# Nanobody replacements against a Natrinema DUF2249 protein

The target is a DUF2249 domain-containing protein from Natrinema.

Target sequence: MQSPASIVDRTDAPDDRQTETIDVRSAGPPEPLQRTLETLVDLPDETVLVQRNDRVPQFLFPKLDDRGYSYETVERDDDVVTVIWRV

Starting nanobody, numbered sequentially along the chain: EVQLVESGGGLVQPGGSLRLSCAASGFISSDAITGWFRQAPGQEREFVALVAGSMGWGDYEDSAKGRFTISRDNAKNTVYLQMNSLKPEDTGVYFCAALDARGDRRSLTLYWGQGTQVTVSS

Every structure and change in binding described here is predicted, not measured.

## D31W and R105Q

Problem: With the starting nanobody as the template, what do D31W in CDR1 and R105Q in CDR3 do?

Solution: The pair is predicted to be deleterious. In the template, D31 forms a salt bridge and a backbone hydrogen bond with target K63, and R105 makes a backbone hydrogen bond to target R67. The variant cannot be placed reliably, so its contacts are unknown, though tryptophan cannot supply that salt bridge.

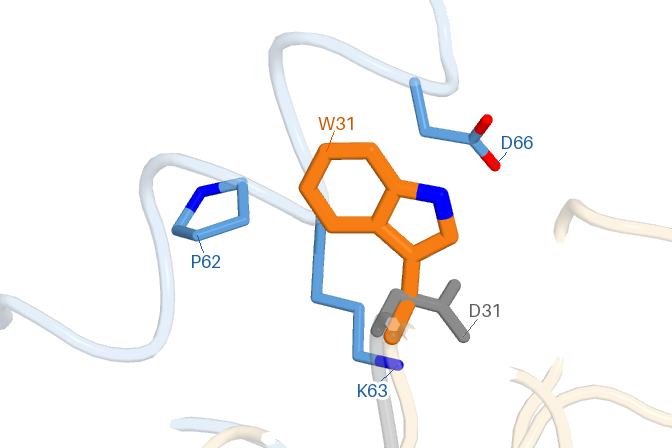
D31W near target P62, K63 and D66, with the old side chain gray, the new one orange and target residues blue. Only one of the repeated predictions is pictured each time, with dashes for its possible hydrogen bonds; the text goes by what most predictions agree on, which may be fewer bonds.

## R106P and S107L

Problem: How do the adjacent CDR3 replacements R106P and S107L fare?

Solution: This design is a better predicted binder and becomes the template. S107 only grazes target V41, whereas L107 lies against target L37, E38 and V41. P106 keeps its position's V41 contact and takes over from R105 in hydrogen bonding to target R67. Leucine's fuller coverage of the helix may help, but neither replacement is tested alone.

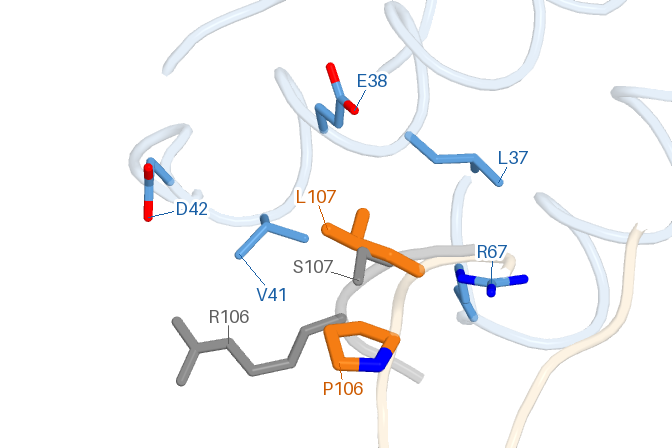
R106P and S107L beside target L37, E38, V41 and R67.

## P106D

Problem: What happens when P106D puts an acid in CDR3?

Solution: The replacement is predicted to be neutral, and the template keeps proline. D106 gives up the packing against target V41 but retains the backbone hydrogen bond to target R67, suggesting that the proline ring is dispensable.

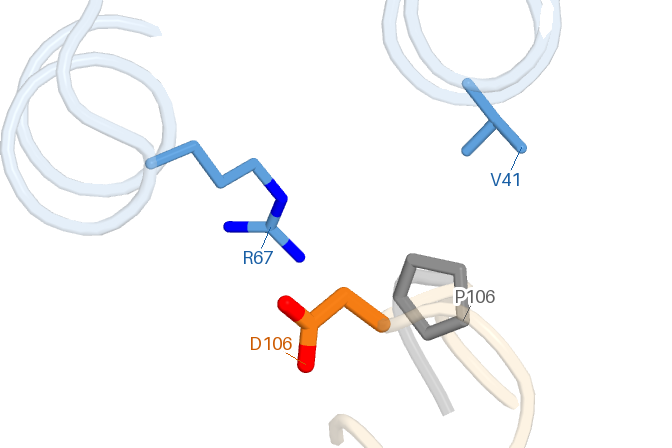
P106D with target V41 and R67.

## D59I and L108V

Problem: What follows from D59I in CDR2 and L108V in CDR3?

Solution: The design is predicted to bind more weakly. I59 touches target P29 and F59 but lacks aspartate's salt bridge to target R55. V108 keeps target L37 while trading target L33 and K63 for Q34 and E38. Its neighbors loosen, with P106 losing its hydrogen bond and L107 part of its packing. New contacts by binder I33, W57 and L99 apparently do not compensate.

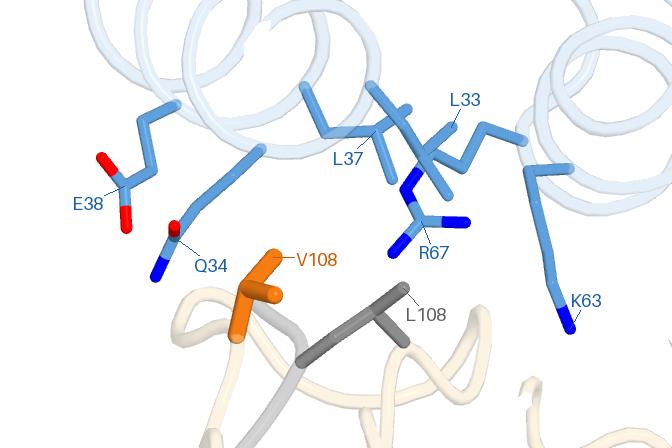
L108V among target L33, Q34, L37, E38 and K63.

## M55W and L107G

Problem: How does the template respond to M55W in CDR2 with L107G in CDR3?

Solution: The combination is computed to be unfavorable. M55 only skims the target, and W55 finds no stable contact. G107 has no side chain to rest against target L37, E38 and V41 as leucine does. That loss seems the likelier cause, although the tryptophan may contribute.

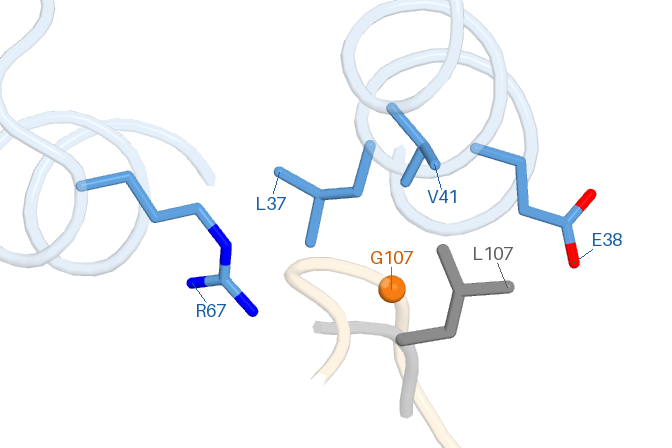
L107G opposite target L37, E38 and V41.

## I33L and D59N

Problem: What is the effect of I33L in CDR1 together with D59N in CDR2?

Solution: The result is a poorer predicted binder. Both positions still contact target F59, but uncharged asparagine loses the salt bridge to target R55, and binder L107 slips off target L37. Asparagine is nearly the same shape as aspartate, which hints that the charge matters, though I33L could share the cost.

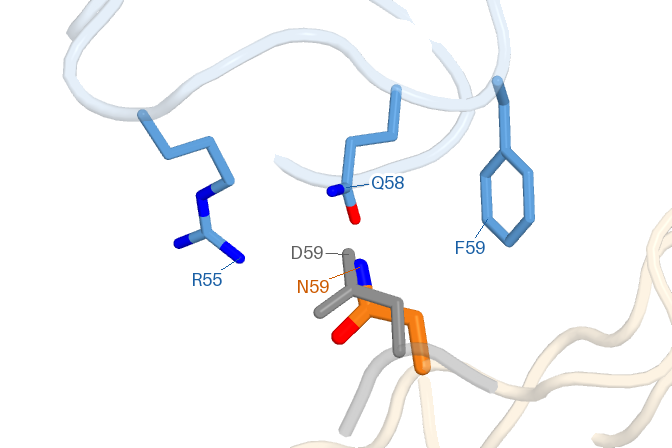
D59N with target R55, Q58 and F59.

## V51I and G58T

Problem: What do V51I and G58T, both in CDR2, bring?

Solution: They are predicted to be strongly deleterious. Binder V51 and G58 merely brush target F59 and Q58, respectively, and the variant has no dependable binding geometry, so the contacts do not explain the drop. Added bulk or the loss of a flexible glycine might distort the loop.

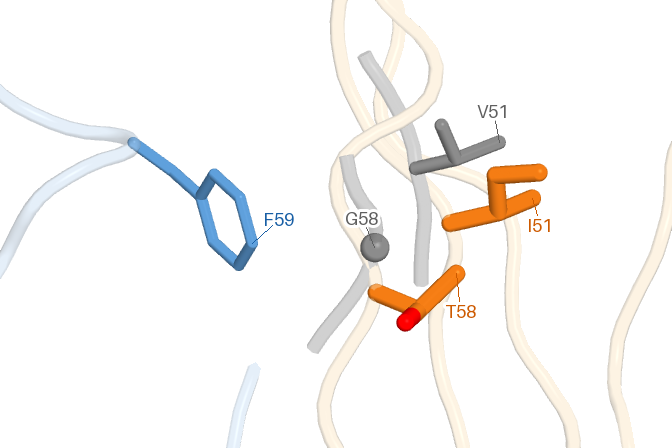
V51I and G58T near target F59.

## I33F

Problem: How does an aromatic ring, introduced by I33F, affect CDR1?

Solution: This design is predicted to bind far more weakly. Binder I33 sits against target F59, and with phenylalanine the complex can no longer be modelled with confidence. This replacement stands alone, and the likely reading is that the ring is too large for the space.

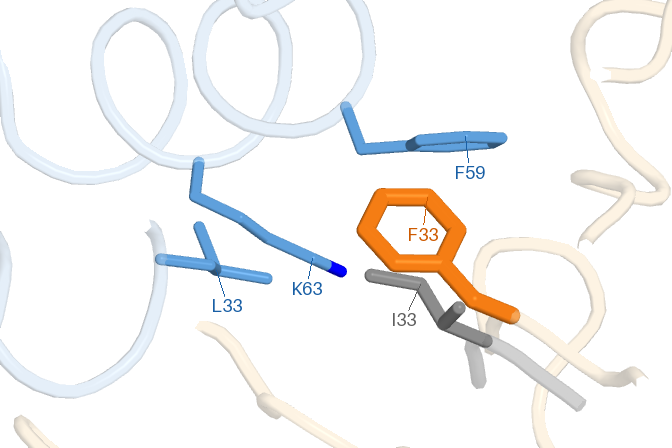
Binder I33F among target L33, F59 and K63.

## W57Y

Problem: What does exchanging CDR2 aromatics through W57Y do?

Solution: It is predicted to be neutral, so tryptophan stays. Both side chains lean on target Q58 and hydrogen bond to it, and binder I33 picks up a contact with target K63. Either polar aromatic seems able to do this job.

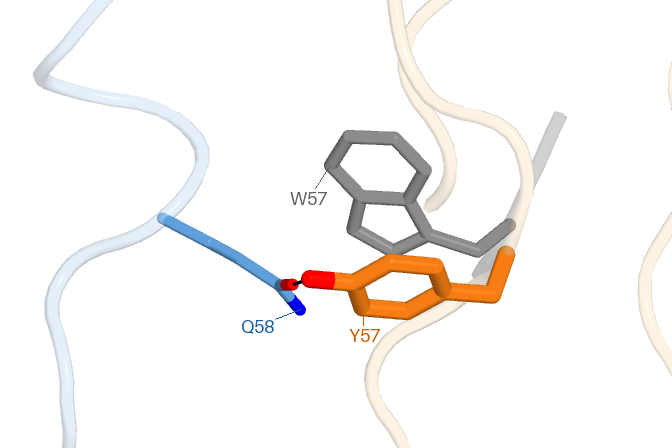
W57Y next to target Q58.

## I33K and L108W

Problem: How do I33K in CDR1 and L108W in CDR3 perform together?

Solution: The pair is computed to be highly unfavorable. In the template, I33 meets target F59, while L108 meets target L33, L37 and K63. No trustworthy arrangement emerges for the variant. A charge in a largely nonpolar spot and a bulky ring against the helices could each be costly.

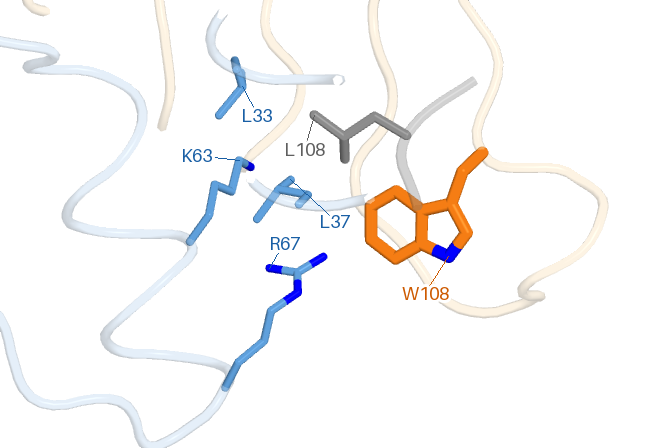
L108W, overlaid on the template's pose, with target L33, L37, K63 and R67.

## L110Q

Problem: What happens when L110Q makes this CDR3 position polar?

Solution: The design is a poorer predicted binder. L110 lightly touches target P30 and Q34, and Q110 only P30. Larger changes appear nearby: binder L107 loses target L37 and V41, and the hydrogen bond to target R67 moves from P106 to R105. L110 may therefore help position the loop.

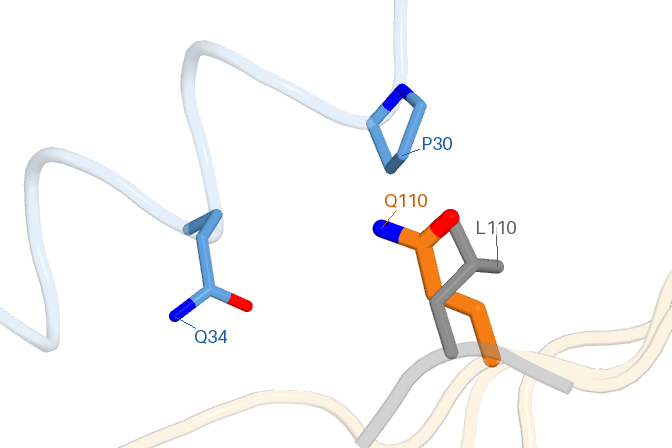
L110Q beside target P30 and Q34.

## D100L and P106R

Problem: What comes of combining D100L and P106R in CDR3?

Solution: The design is predicted to bind more tightly and is the new template. The restored R106 leaves target V41, lies along target R67 despite their like charges, keeps the backbone hydrogen bond there and bonds to the backbone of target D66. Neither D100 nor L100 steadily touches the target, yet binder L99 and L108 gain contacts with target Q34, and L110 with target P30. D31 loses its hydrogen bond and L107 some packing. L100 may reshape the loop, but its share cannot be separated.

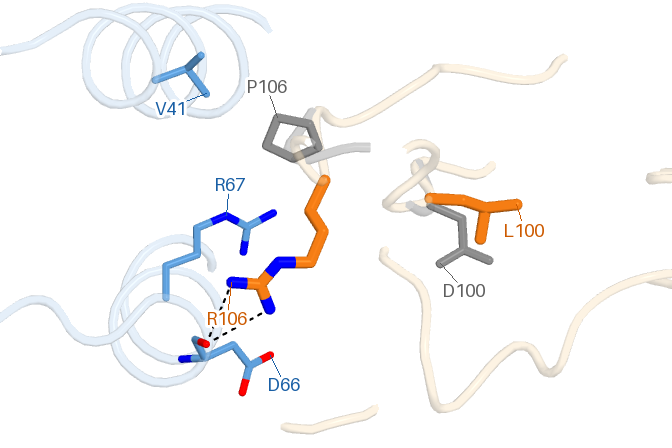
D100L and P106R with target V41, D66 and R67.

## V51I and L108G

Problem: How does this template take V51I in CDR2 with L108G in CDR3?

Solution: The variant is a much poorer predicted binder. Its placement is uncertain, but glycine cannot reproduce the packing of L108 against target L33 and L37. Binder V51 hardly reaches target F59, although V51I's presence in an earlier steep drop means it cannot be assumed harmless.

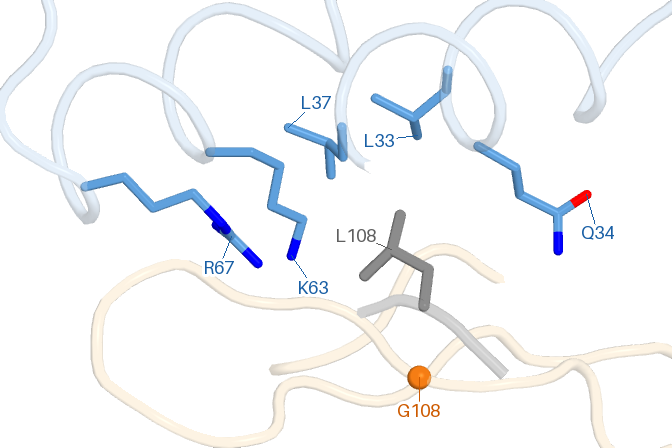
L108G, superimposed on the template's pose, near target L33, Q34 and L37.

## D59S and L108G

Problem: What if L108G is paired with D59S in CDR2?

Solution: This pair is predicted to be severely deleterious. It removes both the charge that pairs with target R55 and the leucine that covers target L33 and L37, and no reliable complex results. The two L108G designs suggest that leucine matters, without isolating it.

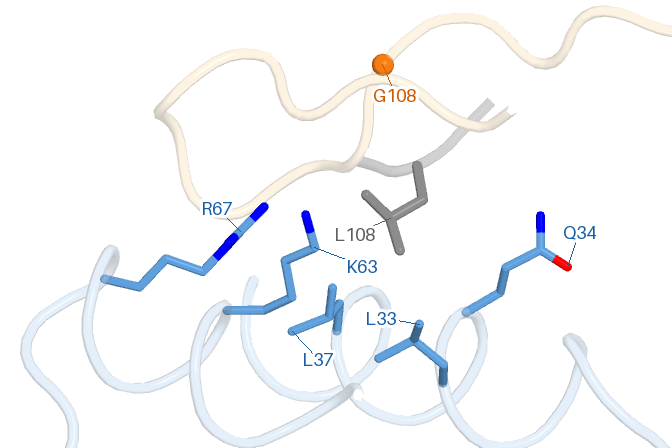
L108G, laid onto the template's pose, with target L33, L37, K63 and R67.

## M55G

Problem: What does removing a CDR2 side chain through M55G do?

Solution: The replacement is computed to be favorable and joins the template. M55, which by now rests against target P62, gives way to a glycine with no lasting contact, while binder I33 regains target K63. The local contacts do not explain the gain; glycine may let the loop settle more comfortably.

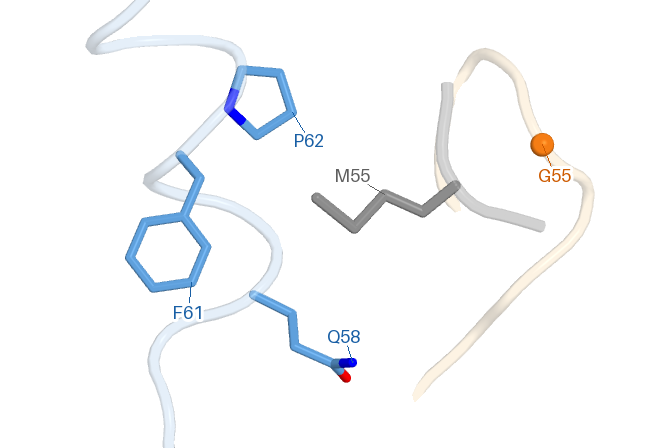
M55G near target Q58, F61 and P62.

## I33V and R106A

Problem: How do the smaller side chains of I33V in CDR1 and R106A in CDR3 fare?

Solution: The design is predicted to bind more weakly. V33 keeps target F59 but no longer reaches target K63. A106 scarcely meets target R67, losing arginine's packing and backbone hydrogen bond. Either loss could account for the result.

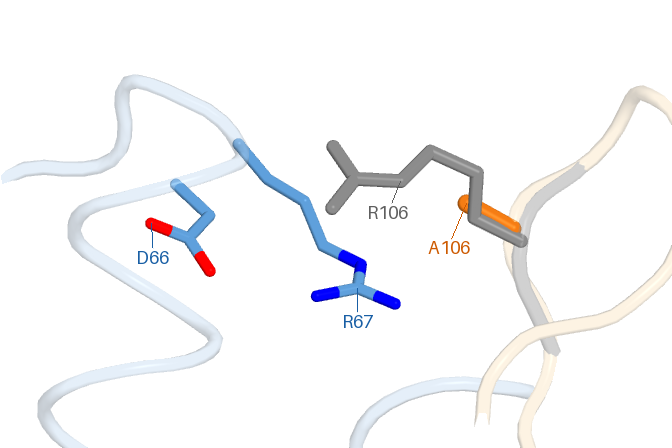
R106A beside target D66 and R67.

## L50E

Problem: What is the effect of L50E in CDR2?

Solution: It is computed to be very unfavorable. L50 presses against the ring of target F59, and the glutamate variant has no credible placement on the target. Burying a charge beside that nonpolar ring probably costs too much.

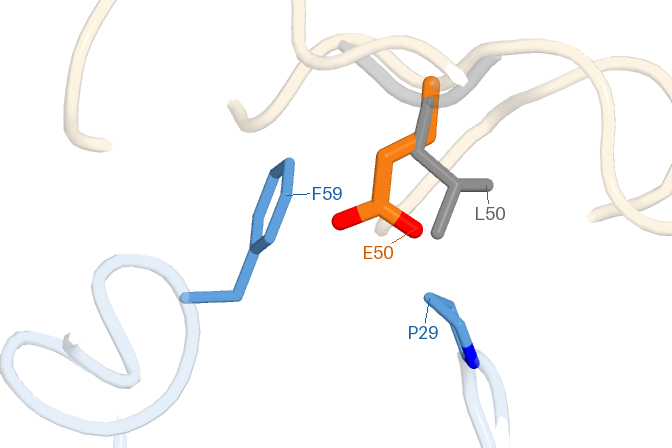
L50E, overlaid on the template's pose, with target P29 and F59.

## R106W and L108W

Problem: What do two CDR3 tryptophans, R106W and L108W, do?

Solution: They are predicted to be deleterious. W106 spreads across target L37, L40, V41, R67 and Y69, while W108 keeps target Q34 and L37 but swaps target L33 for K63. Meanwhile, binder R105 loses a salt bridge to target D42, L107 loses target V41, and I33 loses target K63. The rings appear to gain contacts at their neighbors' expense.

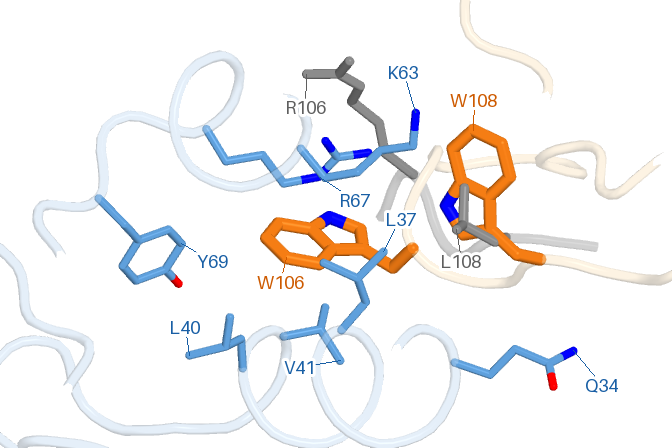
R106W and L108W among target L37, L40, V41, K63, R67 and Y69.

## M55G, D100L and S107L together

The best design overall carries M55G, D100L and S107L, with position 106 back at its original arginine. It is a far better predicted binder than the start, and its modelled interface is moderately confident.

Final sequence: EVQLVESGGGLVQPGGSLRLSCAASGFISSDAITGWFRQAPGQEREFVALVAGSGGWGDYEDSAKGRFTISRDNAKNTVYLQMNSLKPEDTGVYFCAALLARGDRRLLTLYWGQGTQVTVSS

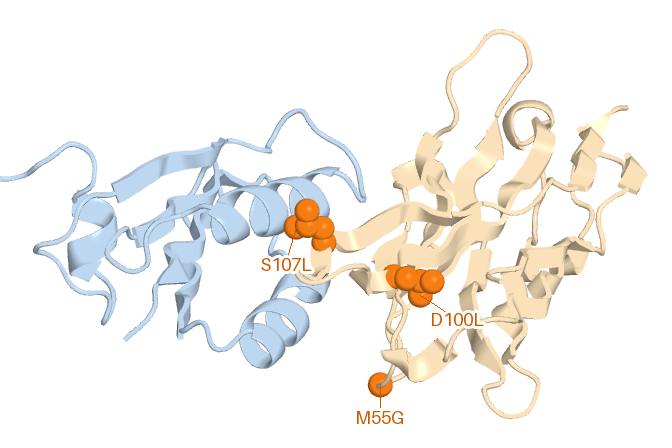
The final complex, with the target pale blue, the binder pale orange and side chains that differ from the start as orange spheres.

## What this target wants

Around target F59, the predictions favor medium-sized nonpolar side chains, binder I33 and L50. Beside them, they prefer an acid at binder position 59 for target R55, and tryptophan or tyrosine at 57 for target Q58. Binder F37, F47, L99 and L110 between them cover target P29 and P30.

Along the target helix from L33 to D42, the predictions favor leucines at binder 107 and 108, with R105 pairing with target D42 and position 106 making a backbone hydrogen bond to target R67. Away from direct contact, they favor glycine at binder 55 and possibly leucine at 100.

They disfavor phenylalanine at binder 33, an acid at 50 and glutamine at 110. Paired replacements also argue, less directly, against neutralizing D59, shrinking or enlarging L108, stripping L107, or adding bulk at 51 and 58.